Interviewer: What surface of the target does the binder cover?

Designer: A patch of strands and neighboring loops, with a helix at its edge, on a cyclophilin-like domain-containing protein from Erysipelotrichales. The binder is a nanobody, numbered sequentially along its chain. Structures and binding changes here are computed predictions, not laboratory measurements.

Interviewer: The target sequence is: MIIQIGNVDLKVSLVDNEATRSLIERLKNGPITIAMNDYAKMEKVGDLGFSLPTDDKHTTTKSGDLILYLGHMFVIYYRPNTWNFTRLGTIENISDNQLQDLLGKGDVVVTLLLEK

The starting nanobody is: QVQLVESGGGLVQAGGSLRLSCAASGSISDIYQMGWYRQAPGKQRELVAAIRSNGNTLYADSVKGRFTISRDNAKNTVYLQMNSLKPGDTAVYYCNLFILLRRGYASYWGQGTQVTVSS

Co-folded model of the target and the binder:
């Protein structure tokens, strides 16, 4: 999977679960654009516009982790947090500082798409 | 519990205009973002426009220059002025609310309003 942030395409390593399998099926129908908001200088969060199956587990996040929250909220973590989350995957080959610079301090728009 | 009521959808000729409204009611504090999404038959739901509490706006490229989002914070209401409508704008339009809580955040959806643009 690719996550596009601004003009930058980044590869995502997806975990294998019901949420990611359903997300892949939706992405076969085209890219998904998400308007994301900064929360607590820790994460970017946006509503997918649809629900995915959850597999919530007690989870500690790291920078670059992608999370499904409450079945319909897509979350990019850039600081650690611990809660009941469904893991989606992790952004590859990006440092913590590069990710924070790319995401910016405020809102950001991201696009999810399949690799060609 | 939050309730969203959309209104203003309908049938319109290409080149025409519609104004959508979405009123939020219930136990609401600190609405951070209000927005509009749309879903055409056989397609996935897509972002149309969003507006934040500070007035910052976001638009899908397909609607820039034709649609205008606005909000009335006192009434917890979001509006979408849709001008120069095209048949490709035909969809169910959904209101969305993003709320900041004491710990965390929540998102709420309306039931949708149909917009049909005839050629």
């Amino acid at each position: 999977m690719i996550i596009q942030i601004g003009n930058v395409d980044l590869k995502v390593s997806l975990v294998d679960n019901e949420a990611t399998r359903s997300l892949i099926e939706r992405l076969k129908n085209g890219p998904i654009t998400i308007a994301m908001n900064d929360y607590a200088k820790m994460e970017k969060v946006g509503d997918l516009g649809f629900s995915l199956p959850t597999d919530d587990k007690h989870t500690t996040t790291k920078s670059g982790d992608l999370i499904l929250y409450l079945g319909h909220m897509f979350v990019i973590y850039y600081r650690p947090n611990t809660w009941n989350f469904t893991r989606l995957g992790t952004i590859e080959n990006i440092s913590d500082n590069q990710l924070q610079d790319l995401l910016g301090k405020g809102d950001v728009v991201v696009t999810l798409l399949l690799e060609k | 519990q939050v309730q969203l009521v959309e209104s203003g959808g309908g049938l319109v000729q290409a080149g025409g205009s519609l104004r959508l409204s979405c009123a939020a009611s219930g136990s609401i504090s600190d609405i951070y973002q209000m927005g509009w999404y749309r879903q055409a038959p056989g397609k996935q739901r897509e972002l149309v426009a969003a507006i934040r509490s500070n007035g910052n706006t976001l638009y899908a490229d397909s609607v820039k220059g034709r649609f205008t989002i606005s909000r009335d914070n006192a009434k917890n209401t979001v509006y979408l002025q849709m001008n120069s409508l095209k048949p490709g704008d035909t969809a169910v339009y959904y209101c969305n609310l993003f709320i900041l809580l004491r710990r965390g955040y929540a998102s709420y959806w309306g039931q949708g309003t149909q917009v049909t643009v005839s050629s």

What happens with Arg103Met and Tyr105Met together, in CDR3?

Designer: Predicted affinity is far lower, and the design cannot be placed reliably on the target. Arg103 only grazes the target's Tyr39, but Tyr105 packs against the target's Tyr39, Val45, Tyr69 and Met73 and hydrogen-bonds to Glu43. Losing that ring is a plausible cause, though the mutations are not separated.

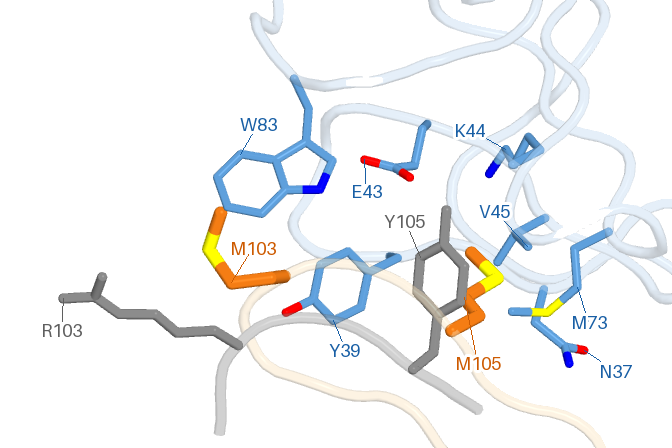
Arg103Met and Tyr105Met overlaid on the earlier pose near Tyr39, Glu43, Val45 and Met73, with old side chains gray, new ones orange and target residues blue. Dashes in these pictures mark polar contacts in a single prediction; the text follows the consensus of the predictions, so the two can differ.

Interviewer: And Gly104Thr, in the same loop?

Designer: It is inferior to the starting design by the score. Gly104 makes a backbone hydrogen bond to the target's Tyr39. The new pose is uncertain, so whether a side chain disturbs that bond is unclear.

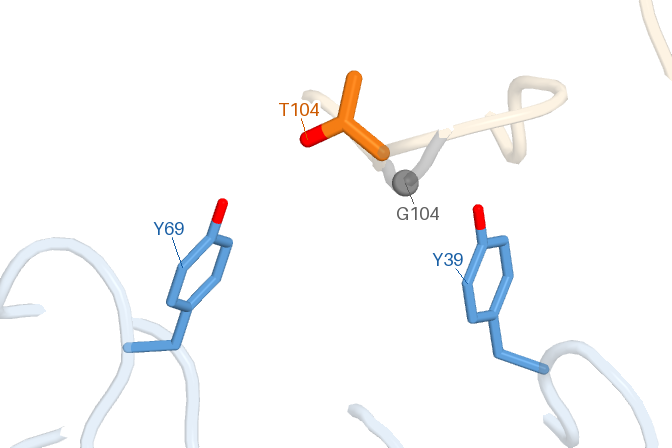
Gly104Thr with target residues Tyr39 and Tyr69.

Interviewer: How does Phe98Leu, also in CDR3, compare?

Designer: It is predicted to bind more weakly, with no dependable pose. Phe98 rests on the target's Val45 and Met73. Leucine is hydrophobic too, but may cover them less well than a flat ring.

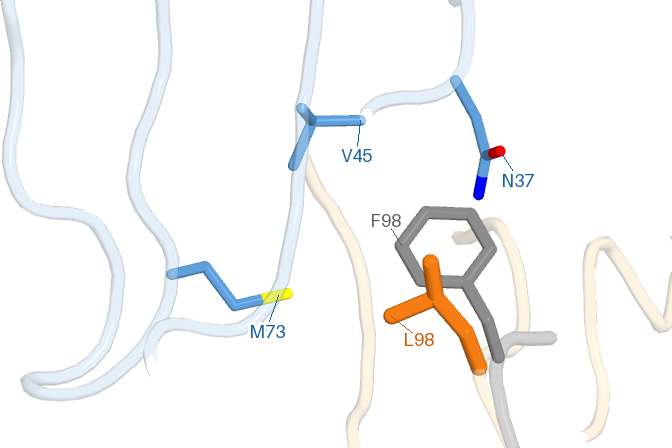
Phe98Leu overlaid on the earlier pose, by target residues Asn37, Val45 and Met73.

Interviewer: What about Gly104Glu?

Designer: Predicted affinity is lower. Glutamate puts a charge where glycine's backbone bonds to the target's Tyr39, but the model is too uncertain to show what that does.

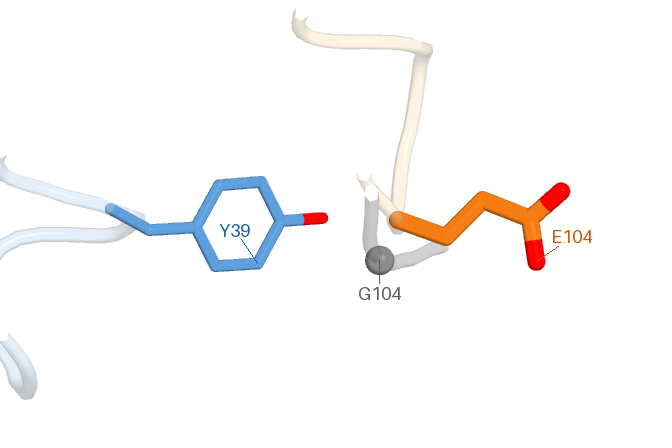
Gly104Glu beside the target's Tyr39.

Interviewer: Suppose Phe98Tyr is paired with Tyr105Phe.

Designer: That design is far inferior by the score, and its placement is unresolved. It adds a hydroxyl to the ring lying on the target's Val45 and Met73, and removes the one available to bond with the target's Glu43. Either could be costly.

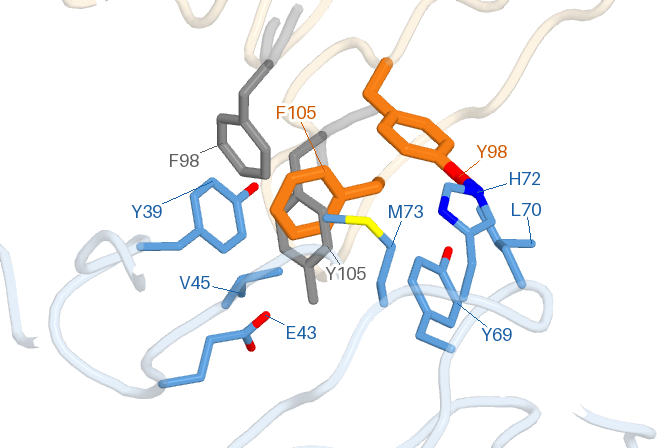
Phe98Tyr and Tyr105Phe among target residues Tyr39, Glu43, Val45, Tyr69 and Met73.

Interviewer: And Phe98Pro with Gly104Val?

Designer: The pair is predicted to bind much more weakly, without a trustworthy pose. Proline removes the ring from the target's Val45 and Met73, while valine restricts the backbone that bonds to its Tyr39. Their effects cannot be told apart, and the starting design remains the running best.

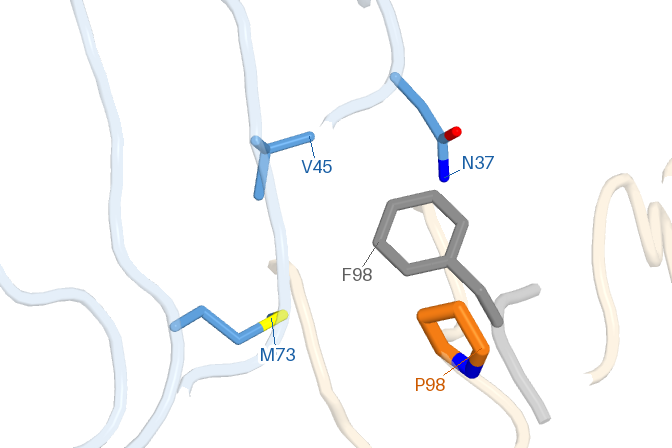
Phe98Pro overlaid on the earlier pose, near target residues Asn37, Val45 and Met73.

Interviewer: What does Tyr32His do in CDR1?

Designer: Predicted affinity is higher, and this becomes the running best. Tyrosine simply packs against the target's Asn37; histidine keeps the packing and adds a hydrogen bond. A compact ring with polar nitrogens seems well suited to an amide neighbor.

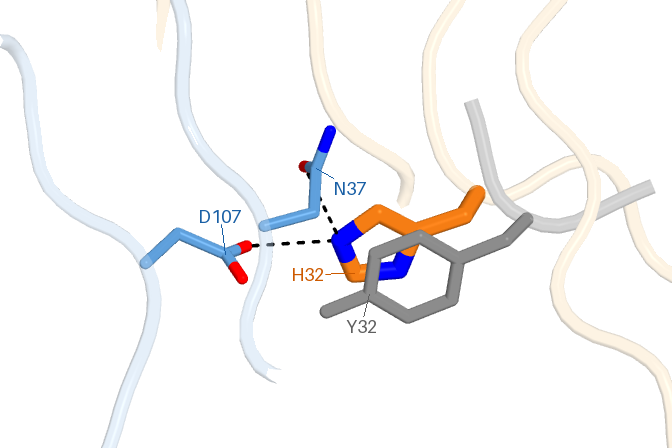
Tyr32His with target residues Asn37 and Asp107.

Interviewer: How about Ser107Ile, in CDR3?

Designer: It is predicted to bind far more weakly than the running best, and no reliable pose emerges. The binder's Ser107 hydrogen-bonds to the target's Asp47. Isoleucine cannot do that, and probably crowds the carboxylate with nonpolar bulk.

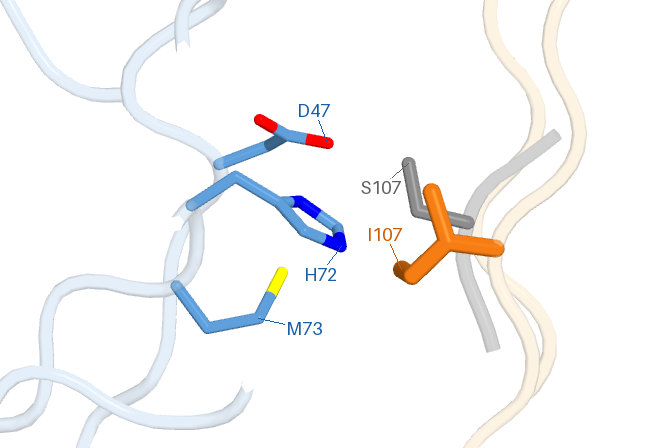
Ser107Ile near target residues Asp47, His72 and Met73.

Interviewer: And Asn54Ser, in CDR2?

Designer: Predicted affinity is essentially unchanged, so Asn54 stays. Neither side chain has a lasting contact with the target, which probably explains the indifference.

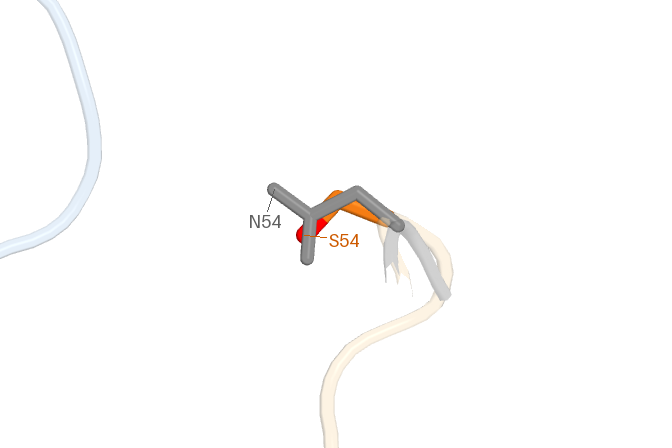
Asn54Ser, with no target residue close enough to be drawn.

Interviewer: What comes of Arg52Phe in that loop?

Designer: It is superior by the score and is carried forward with His32. Arginine forms a salt bridge with the target's Asp107 and a hydrogen bond to its Met36 backbone. Phenylalanine gives these up and packs on the target's Ala35 and Asp107. The binder's His32, Gln33 and Gln44 also gain packing on the target's Asp107, Asn37 and Arg26, respectively. Closer overall fit may outweigh a salt bridge, which has to compete with water.

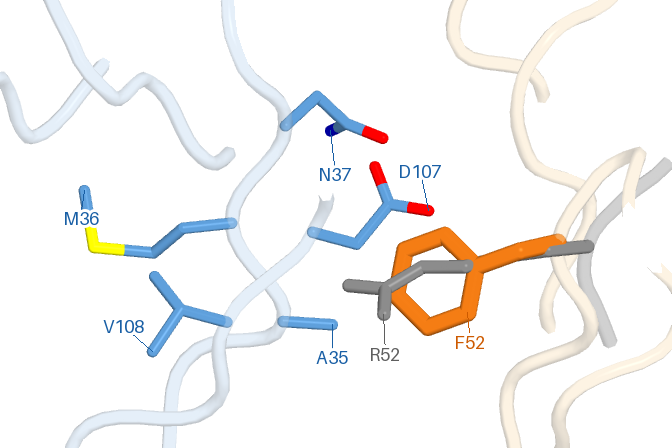
Arg52Phe with target residues Ala35, Met36, Asn37 and Asp107.

Interviewer: Where does Leu100Asp, in CDR3, leave things?

Designer: Predicted affinity is much lower. Leucine only brushes the target's Asp38 and Tyr39, and aspartate only Tyr39, yet the packing just gained by the binder's His32, Gln33 and Gln44 disappears. A negative charge near the target's Asp38 may shift the binder through repulsion.

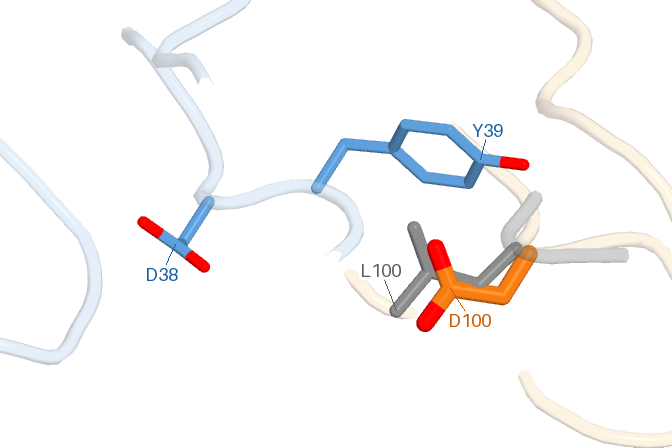
Leu100Asp beside target residues Asp38 and Tyr39.

Interviewer: And Arg102Tyr, further along?

Designer: It is level with the running best by the score and is not kept. Both residues make only glancing contact with the target's Tyr39, so the side chain seems to matter little.

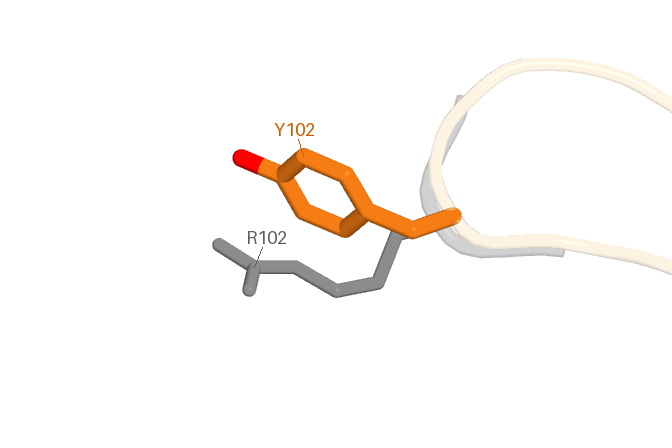
Arg102Tyr, with no target residue within drawing range.

Interviewer: What does Tyr105Leu do?

Designer: The design is predicted to bind far more weakly. Leucine touches the target's Asn37, Tyr39 and Val45, but loses tyrosine's packing on Tyr69 and Met73 and its hydrogen bond to Glu43. The binder's Phe98 picks up the target's Gly46 and Asp47, while His32 loses contacts with its Asn37 and Asp107. This site appears to need tyrosine's reach and polar tip.

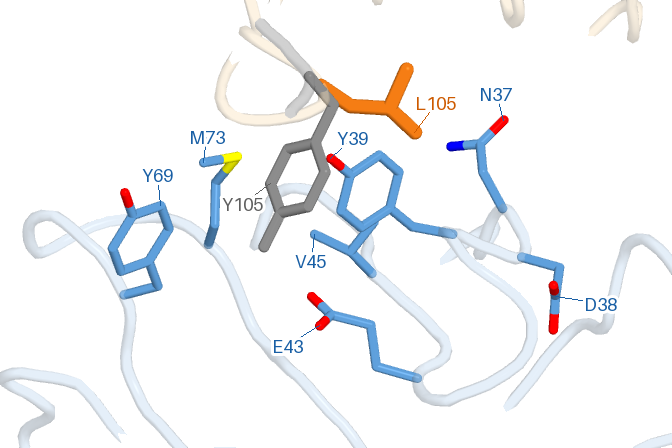
Tyr105Leu among target residues Asn37, Tyr39, Glu43, Val45, Tyr69 and Met73.

Interviewer: How does Ser107Tyr fare?

Designer: Its predicted affinity is lower. Serine here bonds to the target's Asp47 and packs on Met73. Tyrosine packs on the target's Gly46, Asp47 and Met73, and hydrogen-bonds to Asn37 and the Val45 backbone instead. The binder's Gln44 also leaves the target's Arg26. As with isoleucine, added bulk seems a poor exchange for serine's bond.

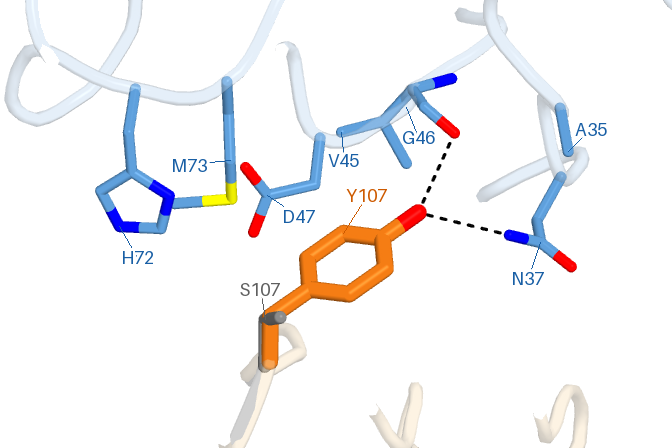
Ser107Tyr with target residues Asn37, Val45, Gly46, Asp47 and Met73.

Interviewer: And Phe98Val?

Designer: By the score it is far inferior, and its pose is in doubt. In the running best, Phe98 spans the target's Asn37, Val45 and Met73. Valine is probably too short to fill that space.

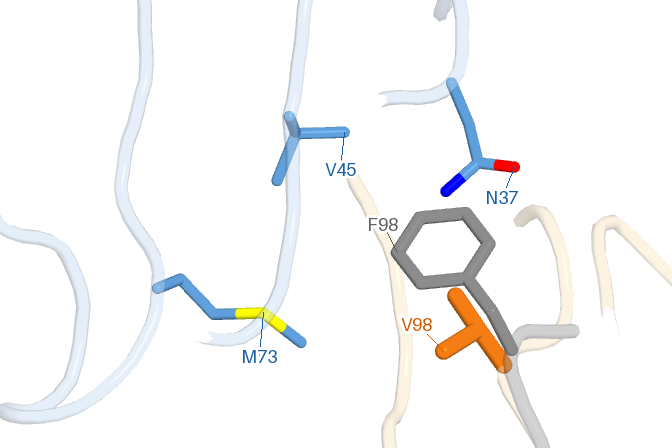
Phe98Val overlaid on the earlier pose, beside target residues Asn37, Val45 and Met73.

Interviewer: What about Leu58Val in CDR2 together with Gly104Thr?

Designer: This design is predicted to bind more tightly, and both mutations enter the running best. Valine keeps leucine's contact with the target's Val109 but drops Ala35, and threonine retains the backbone bond to its Tyr39. The binder's Gln33 gains a hydrogen bond to the target's Ala35 backbone, Leu47 meets the target's Thr33, and Phe52 reaches its Met36. Meanwhile, Gln33 stops packing on the target's Asn37, and the binder's Trp109 loses its bond to Asp47. This comparison alone cannot apportion the gain.

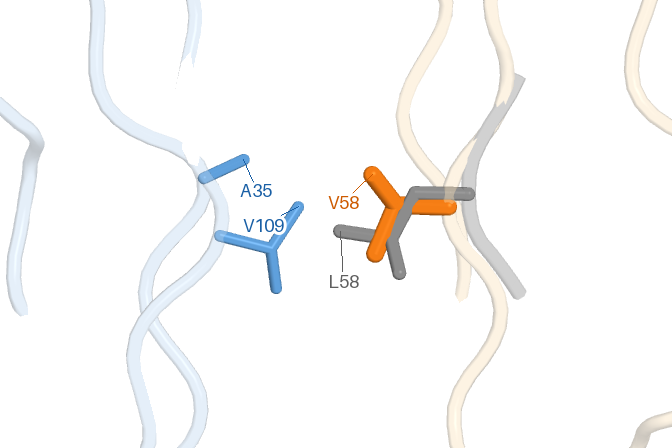
Leu58Val with target residues Ala35 and Val109.

Interviewer: What if Val58Leu reverses one of those mutations?

Designer: Predicted affinity is lower, so valine stays. Leucine again touches the target's Ala35 as well as Val109, and the binder's Trp109 regains its bond to Asp47. But the binder's Gln33 loses its bond to the Ala35 backbone, and His32 and Gln44 lose packing on the target's Asp107 and Phe50. The shorter valine probably lets its neighbors settle closer.

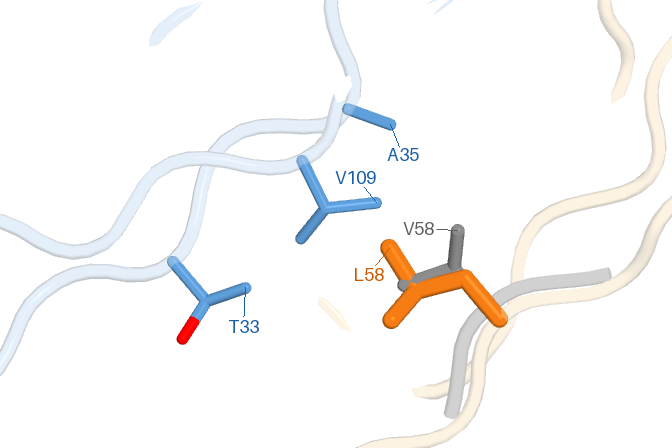
Val58Leu near target residues Thr33, Ala35 and Val109.

Interviewer: And reversing the other, with Thr104Gly?

Designer: It is predicted to bind about as tightly, and Thr104 is retained. Either residue makes the backbone bond to the target's Tyr39, although with glycine the binder's Gln33 and Leu101 lose hydrogen bonds to the target's Asn37 and Tyr39. Val58 therefore appears to carry the gain. The contacts do not explain why threonine is tolerated here but unfavorable in the starting design.

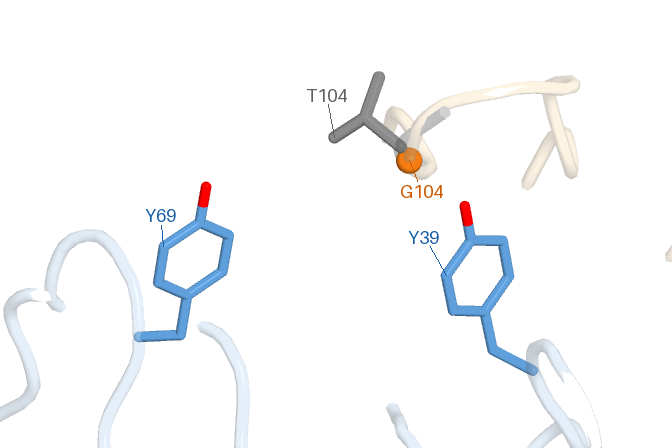
Thr104Gly beside target residues Tyr39 and Tyr69.

Interviewer: What is the result of Phe98Ser?

Designer: Predicted affinity is far lower, with no convincing placement. Phe98 now lies across the target's Asn37, Val45, Gly46 and Met73, and a small polar side chain would presumably leave that surface uncovered.

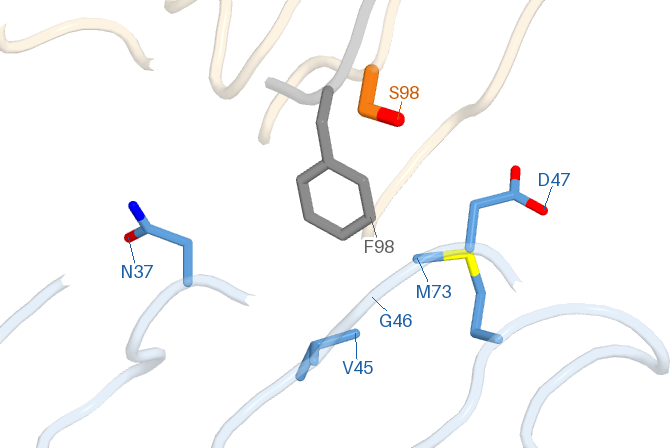
Phe98Ser with target residues Asn37, Val45, Gly46, Asp47 and Met73.

Interviewer: Which design comes out best overall?

Designer: The one carrying Tyr32His, Arg52Phe, Leu58Val and Gly104Thr. It is predicted to bind far more tightly than the starting nanobody, with a confidently modelled interface.

Its sequence is: QVQLVESGGGLVQAGGSLRLSCAASGSISDIHQMGWYRQAPGKQRELVAAIFSNGNTVYADSVKGRFTISRDNAKNTVYLQMNSLKPGDTAVYYCNLFILLRRTYASYWGQGTQVTVSS

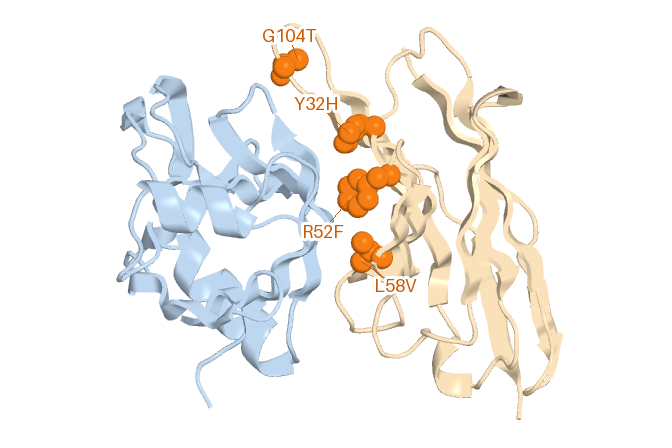
The whole final complex, with the target pale blue, the binder pale orange and side chains that differ from the start as orange spheres.

Interviewer: What does this target want from a binder?

Designer: The predictions favor an aromatic core in CDR3: Phe98 over the target's Val45 and Met73, and Tyr105 reaching Tyr39, Tyr69 and Glu43. Beside it, they favor the binder's small Ser107 bonding to the target's Asp47. The loop holds the target's Tyr39 through backbone bonds, with glycine or threonine at binder position 104 in the final setting.

In the other loops, they favor a polar His32 by the target's Asn37 and Asp107, a flat Phe52 on Ala35 and Met36, and a short Val58 against Val109. The binder's framework extends the interface, with Gln44 on the target's Arg26, and Arg45 and Trp109 on its Gly49. Binder positions 54 and 102 tolerate the substitutions tried.

The predictions argue against shrinking the rings at binder positions 98 and 105, adding bulk at 107, lengthening 58 to leucine, or putting a negative charge at 100, close to the target's Asp38.